Engineer: The target is the 4Fe-4S binding domain protein from Bacillota.

Target sequence: MFKHVKTDPELCIGCKTCMAACVASHTGKALFALKPKSFDFTPRVHVVYTSKVTKAVQCQQCPKPRCMEACPFHCISLGPDSVVIDEDACRGCGKCSRACPFQAINMTKIYHGDTKGRPFRIVAYKCDLCANTETGEPACIPACPTEALSLFDPAVVAAQRAKLKAQKEAAKTQAAYEKALKKGKP

Starting minibinder sequence: GDGDDDDEREFRREVERLVRRLRRKFDMNDEAAEDAKRYIIFQKDYDIWGFFWFRLNRRNGFSSLREVARAMKRAVMRLLRGEITLEQFENM

Computed backbone of the complex, before any changes:
Amino acid sequence: MFKHVKTDPELCIGCKTCMAACVASHTGKALFALKPKSFDFTPRVHVVYTSKVTKAVQCQQCPKPRCMEACPFHCISLGPDSVVIDEDACRGCGKCSRACPFQAINMTKIYHGDTKGRPFRIVAYKCDLCANTETGEPACIPACPTEALSLFDPAVVAAQRAKLKAQKEAAKTQAAYEKALKKGKP
Amino acid sequence: GDGDDDDEREFRREVERLVRRLRRKFDMNDEAAEDAKRYIIFQKDYDIWGFFWFRLNRRNGFSSLREVARAMKRAVMRLLRGEITLEQFENM
Repeated sequence: MFKHVKTDPELCIGCKTCMAACVASHTGKALFALKPKSFDFTPRVHVVYTSKVTKAVQCQQCPKPRCMEACPFHCISLGPDSVVIDEDACRGCGKCSRACPFQAINMTKIYHGDTKGRPFRIVAYKCDLCANTETGEPACIPACPTEALSLFDPAVVAAQRAKLKAQKEAAKTQAAYEKALKKGKP
Repeated sequence: GDGDDDDEREFRREVERLVRRLRRKFDMNDEAAEDAKRYIIFQKDYDIWGFFWFRLNRRNGFSSLREVARAMKRAVMRLLRGEITLEQFENM
């Protein structure tokens, strides 16, 4: 249904370069204004280390999103090209994060200009395919040194499967024709 | 065994599998492969991302995190290809 970024965990080395590229693409802030542990370093992709794998994790843009079903405030919807969180409407409850089978939604502190009494909001944050960035293209992919990240395009995959299926059918037809020409009994 | 011991053994097995794939992809020698293993384990045990990003930025004067990301990609590629040692990588 939607495009999404896939991670090959057999190639991911845990360097977190994808996280930095993601922040750079979404903020446009000068490098020296951002520090890895600062409040405005808010990547939408995260590297996780499990006992079995090191991998970059981000939203897979599910066609039937469990996060959407879990949100009691209806902040999550199907957009034209991706699953969309209305971040301004989010109340920070975390139900979507807990419902995500990929652990791809992180409850993130977002700071506002008017922070009187409450310096930040807790907002559900996830990969948005860089839709609202300058390039509109996933910044994490070209940044990956081991090429562990790639774009899954369902339309391209479907076209490739149709081509392979057509090639298989043509091969079967040719084999049947050749068998018939040999005059041998089948 | 204890869960923690089993998890550590499984992680180290996964690192071995990762390095075997990287050896093929980058035609790594034994020294490069050993450096890659130590790098991956170090990344898990310590948050060195900020340290390397900060150091690279100070030395090169990059204007964006995208520029730092490209520099890190190039440095990691050189490490994986054995063009630099892990020690040299850490001092970049």

All structures and outcomes here are computed predictions, untested by experiment.

Would the binder's W53→M variant bind better or worse than the starting design?

Analyst: Far better, by prediction, so it becomes the incumbent, the design that further changes build on. In helix 3, W53 rests against target A20, whereas M53 has no steady target contact. That loss doesn't explain the gain, though the bulky ring may have hindered the surrounding fit.

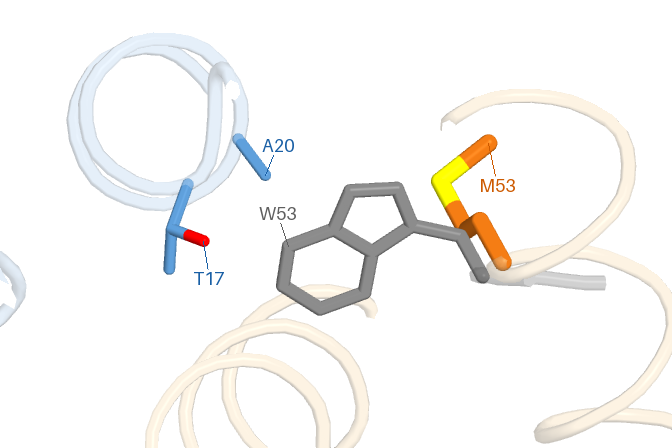
W53→M near target T17 and A20, with the old side chain gray, the new one orange and target residues blue. In every panel, a dashed line is a polar contact in that particular model; the discussion ignores those that don't recur across predictions.

Engineer: Summarise the binding consequence of S63→G.

Analyst: Reduced binding is predicted, so S63 stays. This loop serine grazes target F32, and glycine only brushes L31, F32 and L34. Binder W49 gains contact with target A20, but glycine may leave the loop too flexible.

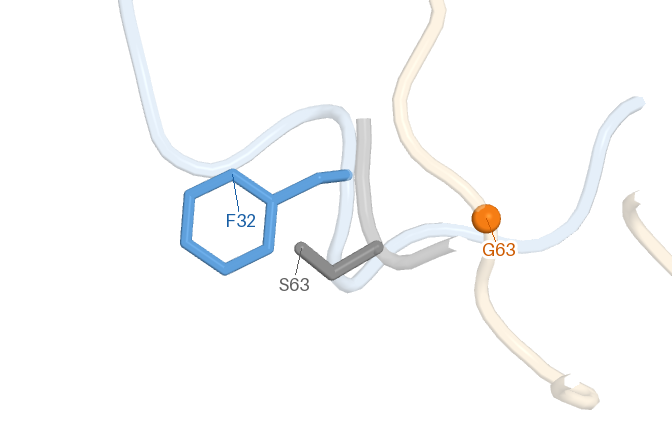
S63→G near target F32, with the old binder laid onto the new pose.

Engineer: In your opinion, does F62→W push affinity up or down?

Analyst: Sharply down in the predictions, so F62 is kept. It sits in the same loop without steady target contact, and tryptophan only skims target F32 and A33. Such faint contacts leave the large drop unexplained.

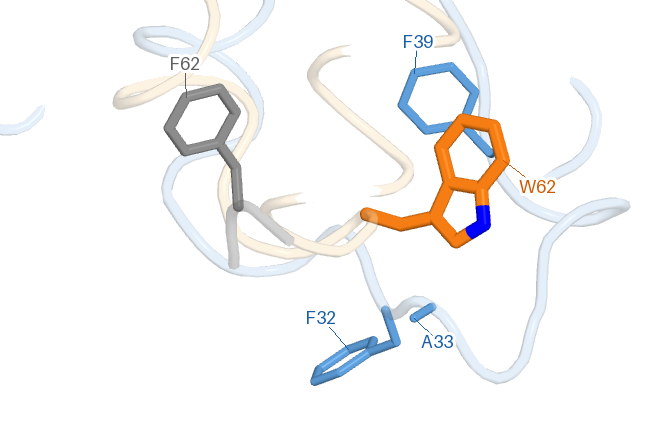
F62→W near target F32, A33 and F39, with the old binder overlaid on the new pose.

Engineer: Will the target be bound less tightly after L18→K + Q43→H + S63→W?

Analyst: No, about equally tightly as modelled, and the incumbent stands. In helix 1, L18 packs against target L11 and I13; lysine instead hydrogen-bonds to the backbone of P9, C12 and T54. In helix 2, Q43 hydrogen-bonds to target Y49 and the G14 backbone, while histidine finds no steady partner. Binder W63 only grazes the target. Elsewhere, binder D47 loses its salt bridge to target K16, and binder R66 gains one to target E134. Gains and losses may cancel.

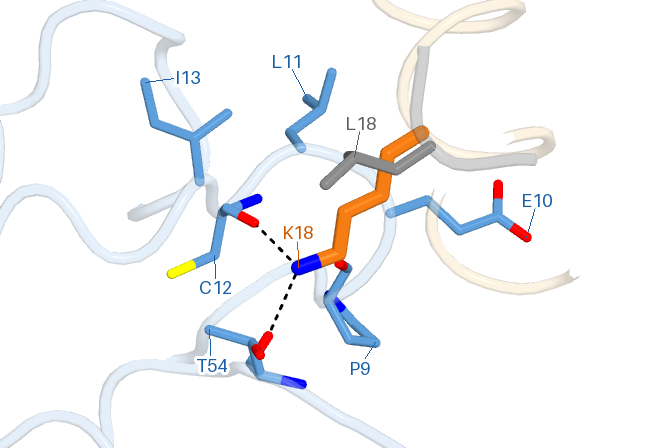
L18→K beside target residues P9 to I13 and T54.

Engineer: Claim: L18→K + R21→E + Q43→M makes a better binder than the incumbent. Agree or disagree?

Analyst: Disagree; it is predicted to bind worse and is dropped. K18 makes the same backbone bonds. In helix 1, E21 touches target L11 but loses arginine's salt bridge to target E10, placing an acid near an acid. M43 lies against target G14, C15, K16 and Y49 without glutamine's hydrogen bonds. Either loss could contribute.

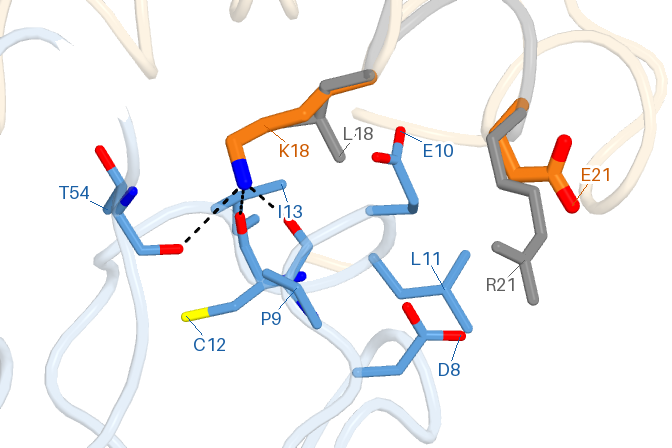
L18→K + R21→E beside target residues D8 to I13 and T54.

Engineer: Would A69→V + V76→I + M77→Q outcompete the incumbent for the target?

Analyst: Plausibly, yes. Predicted binding improves, and these helix 4 changes join M53 in the new incumbent. V69 meets target A20 and A21, as alanine does. I76 keeps valine's contact with target P145 and also reaches C15. Q77 retains methionine's packing against P145, and its amide adds a hydrogen bond to that residue's backbone. The helix probably fits more snugly, though no single change can take the credit.

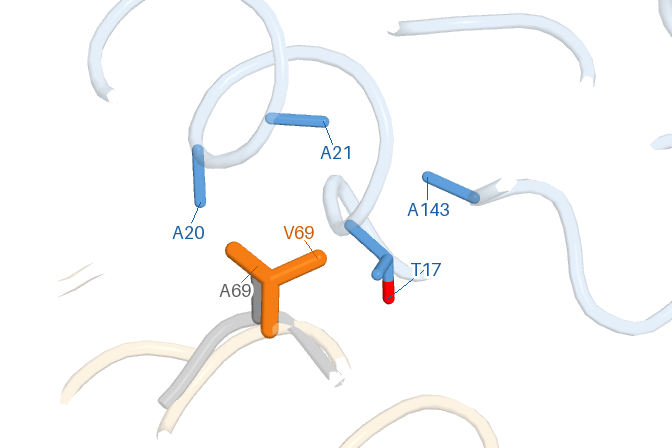
A69→V near target T17, A20, A21 and A143.

Engineer: Would D7→Y bind better or worse than this incumbent?

Analyst: Neither; the prediction is about the same, so D7 remains. Early in helix 1, it touches target S51, and tyrosine extends that contact to T50. Extra surface against this target loop seems to add little.

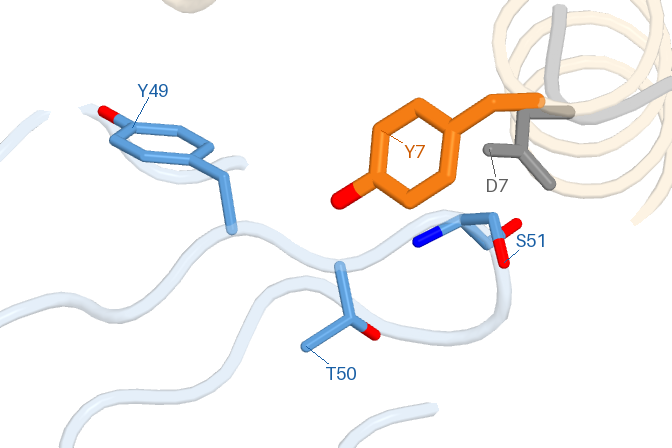
D7→Y beside target Y49, T50 and S51.

Engineer: Sum up what V69→T does to binding.

Analyst: Computed binding is essentially unaltered, and V69 stays. Threonine has valine's branched shape and likewise meets target A20 and A21, suggesting that a hydroxyl is tolerated. Elsewhere, binder W49 gains a hydrogen bond to target T17, while Q43 loses its bond to target G14.

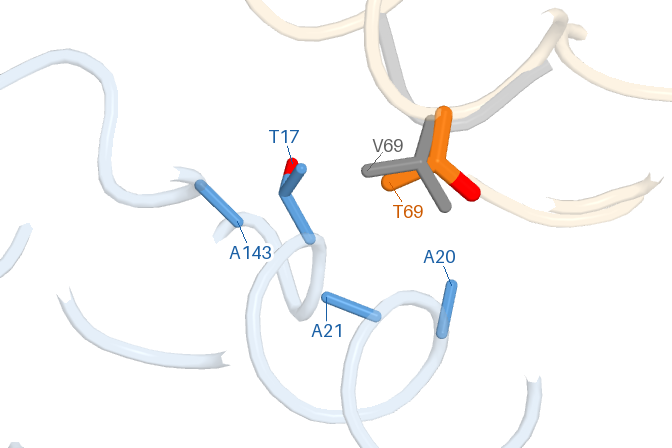
V69→T near target T17, A20, A21 and A143.

Engineer: Do you expect Q43→E + M53→L + K73→Q to move affinity up or down?

Analyst: Far down, by prediction, so none is kept. The variant has no reliably modelled placement, so its contacts can't be read. In the incumbent, K73 in helix 4 hydrogen-bonds to the target's P142 backbone and lies along A143, C144 and P145, while M53 just brushes target F32. Shortening the lysine or removing Q43's hydrogen-bond donor could hurt, but leucine can't be cleared either.

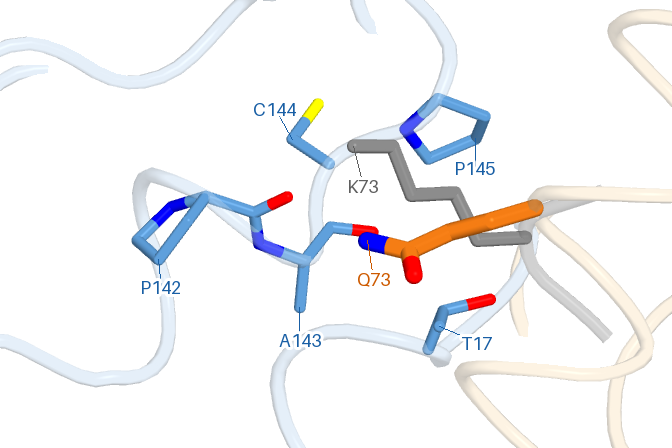
K73→Q near target T17 and P142 to P145, with the variant laid onto the earlier design's pose.

Engineer: Will the target be held less tightly after V69→S?

Analyst: Yes, less tightly as modelled, so valine remains. Its packing against target A20 and A21 gives way to glancing contacts. Since threonine is tolerated, the likely problem is lost bulk more than added polarity.

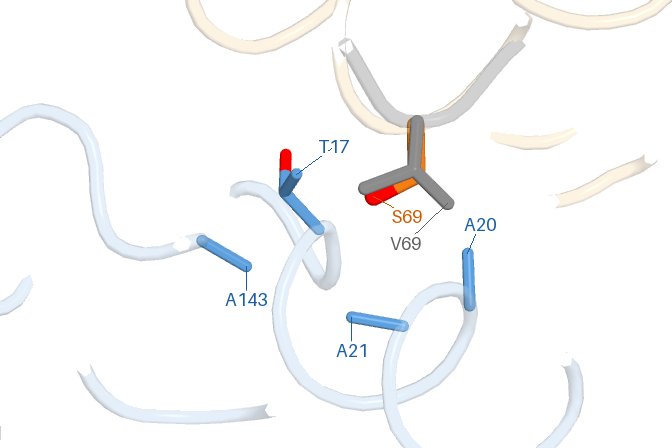
V69→S near target T17, A20, A21 and A143.

Engineer: Claim: Q43→N binds better than the incumbent. Agree or disagree?

Analyst: Disagree; predicted binding is worse, and Q43 stays. Asparagine keeps the hydrogen bond to the target's G14 backbone but loses the one to Y49, plausibly because it is a carbon shorter. Binder R21 also loses its salt bridge to target D8.

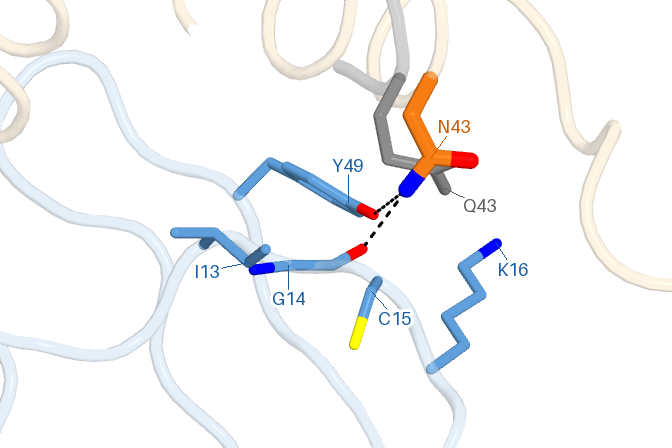
Q43→N beside target I13 to K16 and Y49.

Engineer: Would Q43→I outcompete the incumbent?

Analyst: No, it is predicted to lose by a wide margin and is set aside. Isoleucine rests against target G14 and C15, but its side chain cannot hydrogen-bond. Binder Y39 also loses contact with target C15, and binder F11 with target S51, so the disturbance seems to spread.

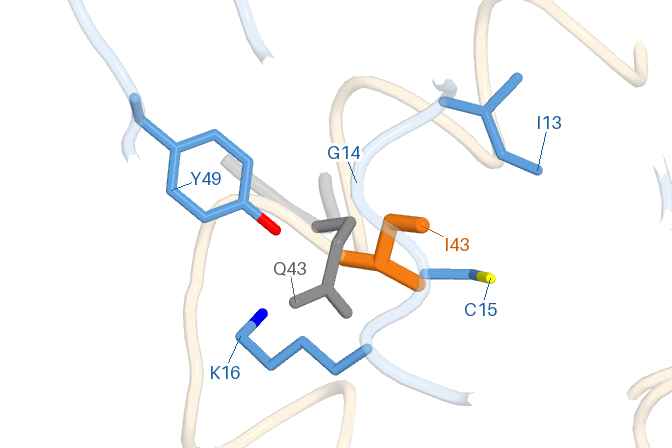
Q43→I beside target I13 to K16 and Y49.

Engineer: Would R21→K + K25→R + Q43→L bind better or worse?

Analyst: Far worse in the predictions, so the incumbent holds. K21 touches target E10 but lacks arginine's salt bridges to D8 and E10. R25, also in helix 1, keeps the bridge to target E147 but loses lysine's packing against T146 and E147. L43 trades glutamine's hydrogen bonds for contact with target C15, which binder Y39 loses. Conserving charge need not conserve contacts, although these effects can't be separated.

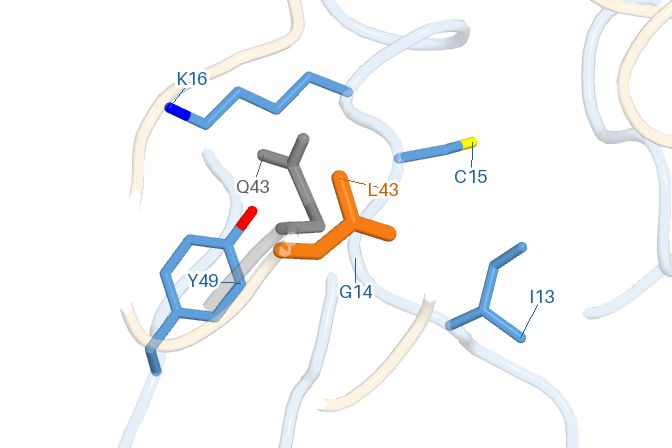
Q43→L beside target I13 to K16 and Y49.

Engineer: Summarise the effect of I76→T on binding.

Analyst: Predicted binding is about unchanged, and I76 is retained. The smaller threonine still meets target P145 but no longer reaches C15, which suggests that this extra reach is dispensable.

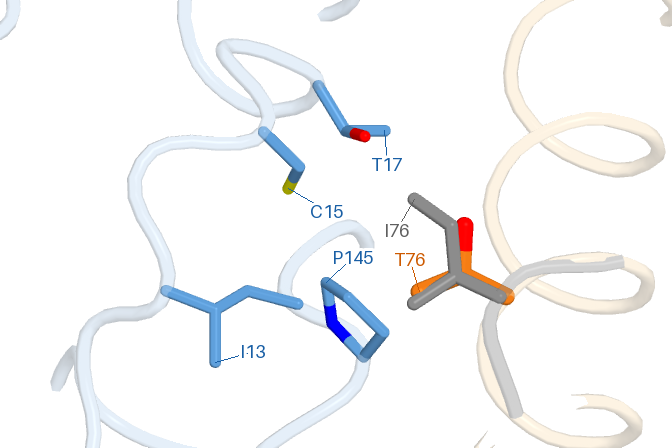
I76→T near target I13, C15, T17 and P145.

Engineer: Which way do you think Q43→W pushes affinity?

Analyst: Down, as computed, so glutamine stays. Its bonds to target G14 and Y49 give way to one from the tryptophan's backbone to target K16. Binder N57 and R66 gain contacts with target L31 and A24 respectively, apparently too little to make up for the amide.

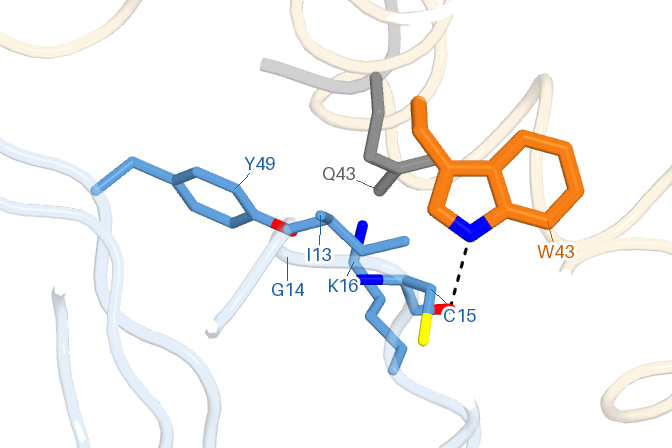
Q43→W beside target I13 to K16 and Y49.

Engineer: Will the target be bound less tightly after R21→L + L22→R + Q43→L?

Analyst: Yes, far less tightly by prediction, and the variant is dropped. L21 touches target E10 but cannot form salt bridges. In helix 1, L22 rests on target T146, whereas arginine hydrogen-bonds to the backbone of E10 and L11. L43 again touches target C15 without hydrogen bonding, and binder Y39 loses that contact. This resembles Q43→I, making position 43 a suspect without isolating it.

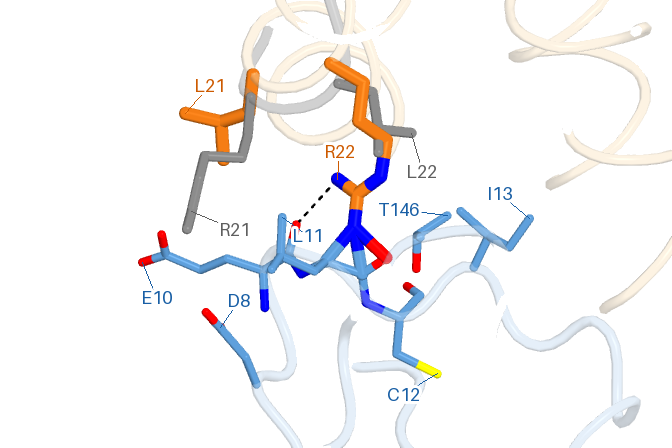
R21→L + L22→R near target D8, E10 to I13 and T146.

Engineer: Which design is best overall?

Analyst: The one carrying W53→M + A69→V + V76→I + M77→Q. It is predicted to bind far better than the start, with a confidently modelled interface.

Its sequence: GDGDDDDEREFRREVERLVRRLRRKFDMNDEAAEDAKRYIIFQKDYDIWGFFMFRLNRRNGFSSLREVVRAMKRAIQRLLRGEITLEQFENM

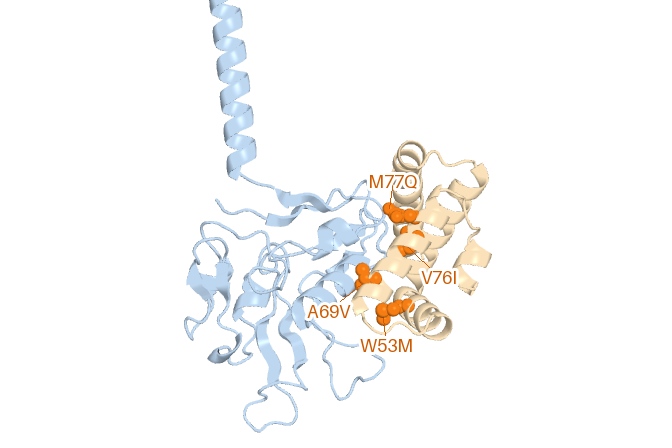
The whole final complex, with the target pale blue, the binder pale orange and side chains that differ from the start as orange spheres.

Engineer: What does this target want from a binder?

Analyst: The predictions favor glutamine at binder position 43, with an amide that reaches target G14 and Y49. Every lone replacement fares worse, and histidine breaks even only alongside other changes. In helix 1, they favor keeping R21 opposite target D8 and E10, and K25 opposite E147, though neither is varied alone.

Along helix 4, they favor a small branched side chain at 69 against target A20 and A21, with K73 and Q77 bonding to the backbone of the target's P142 to P145 loop. Position 76 accepts isoleucine or threonine. In helix 3, methionine at 53 is strongly preferred to tryptophan.

They argue against hydrophobic or shortened side chains at 43, serine at 69, and tryptophan at 62 or glycine at 63, even though that binder loop hardly meets the target.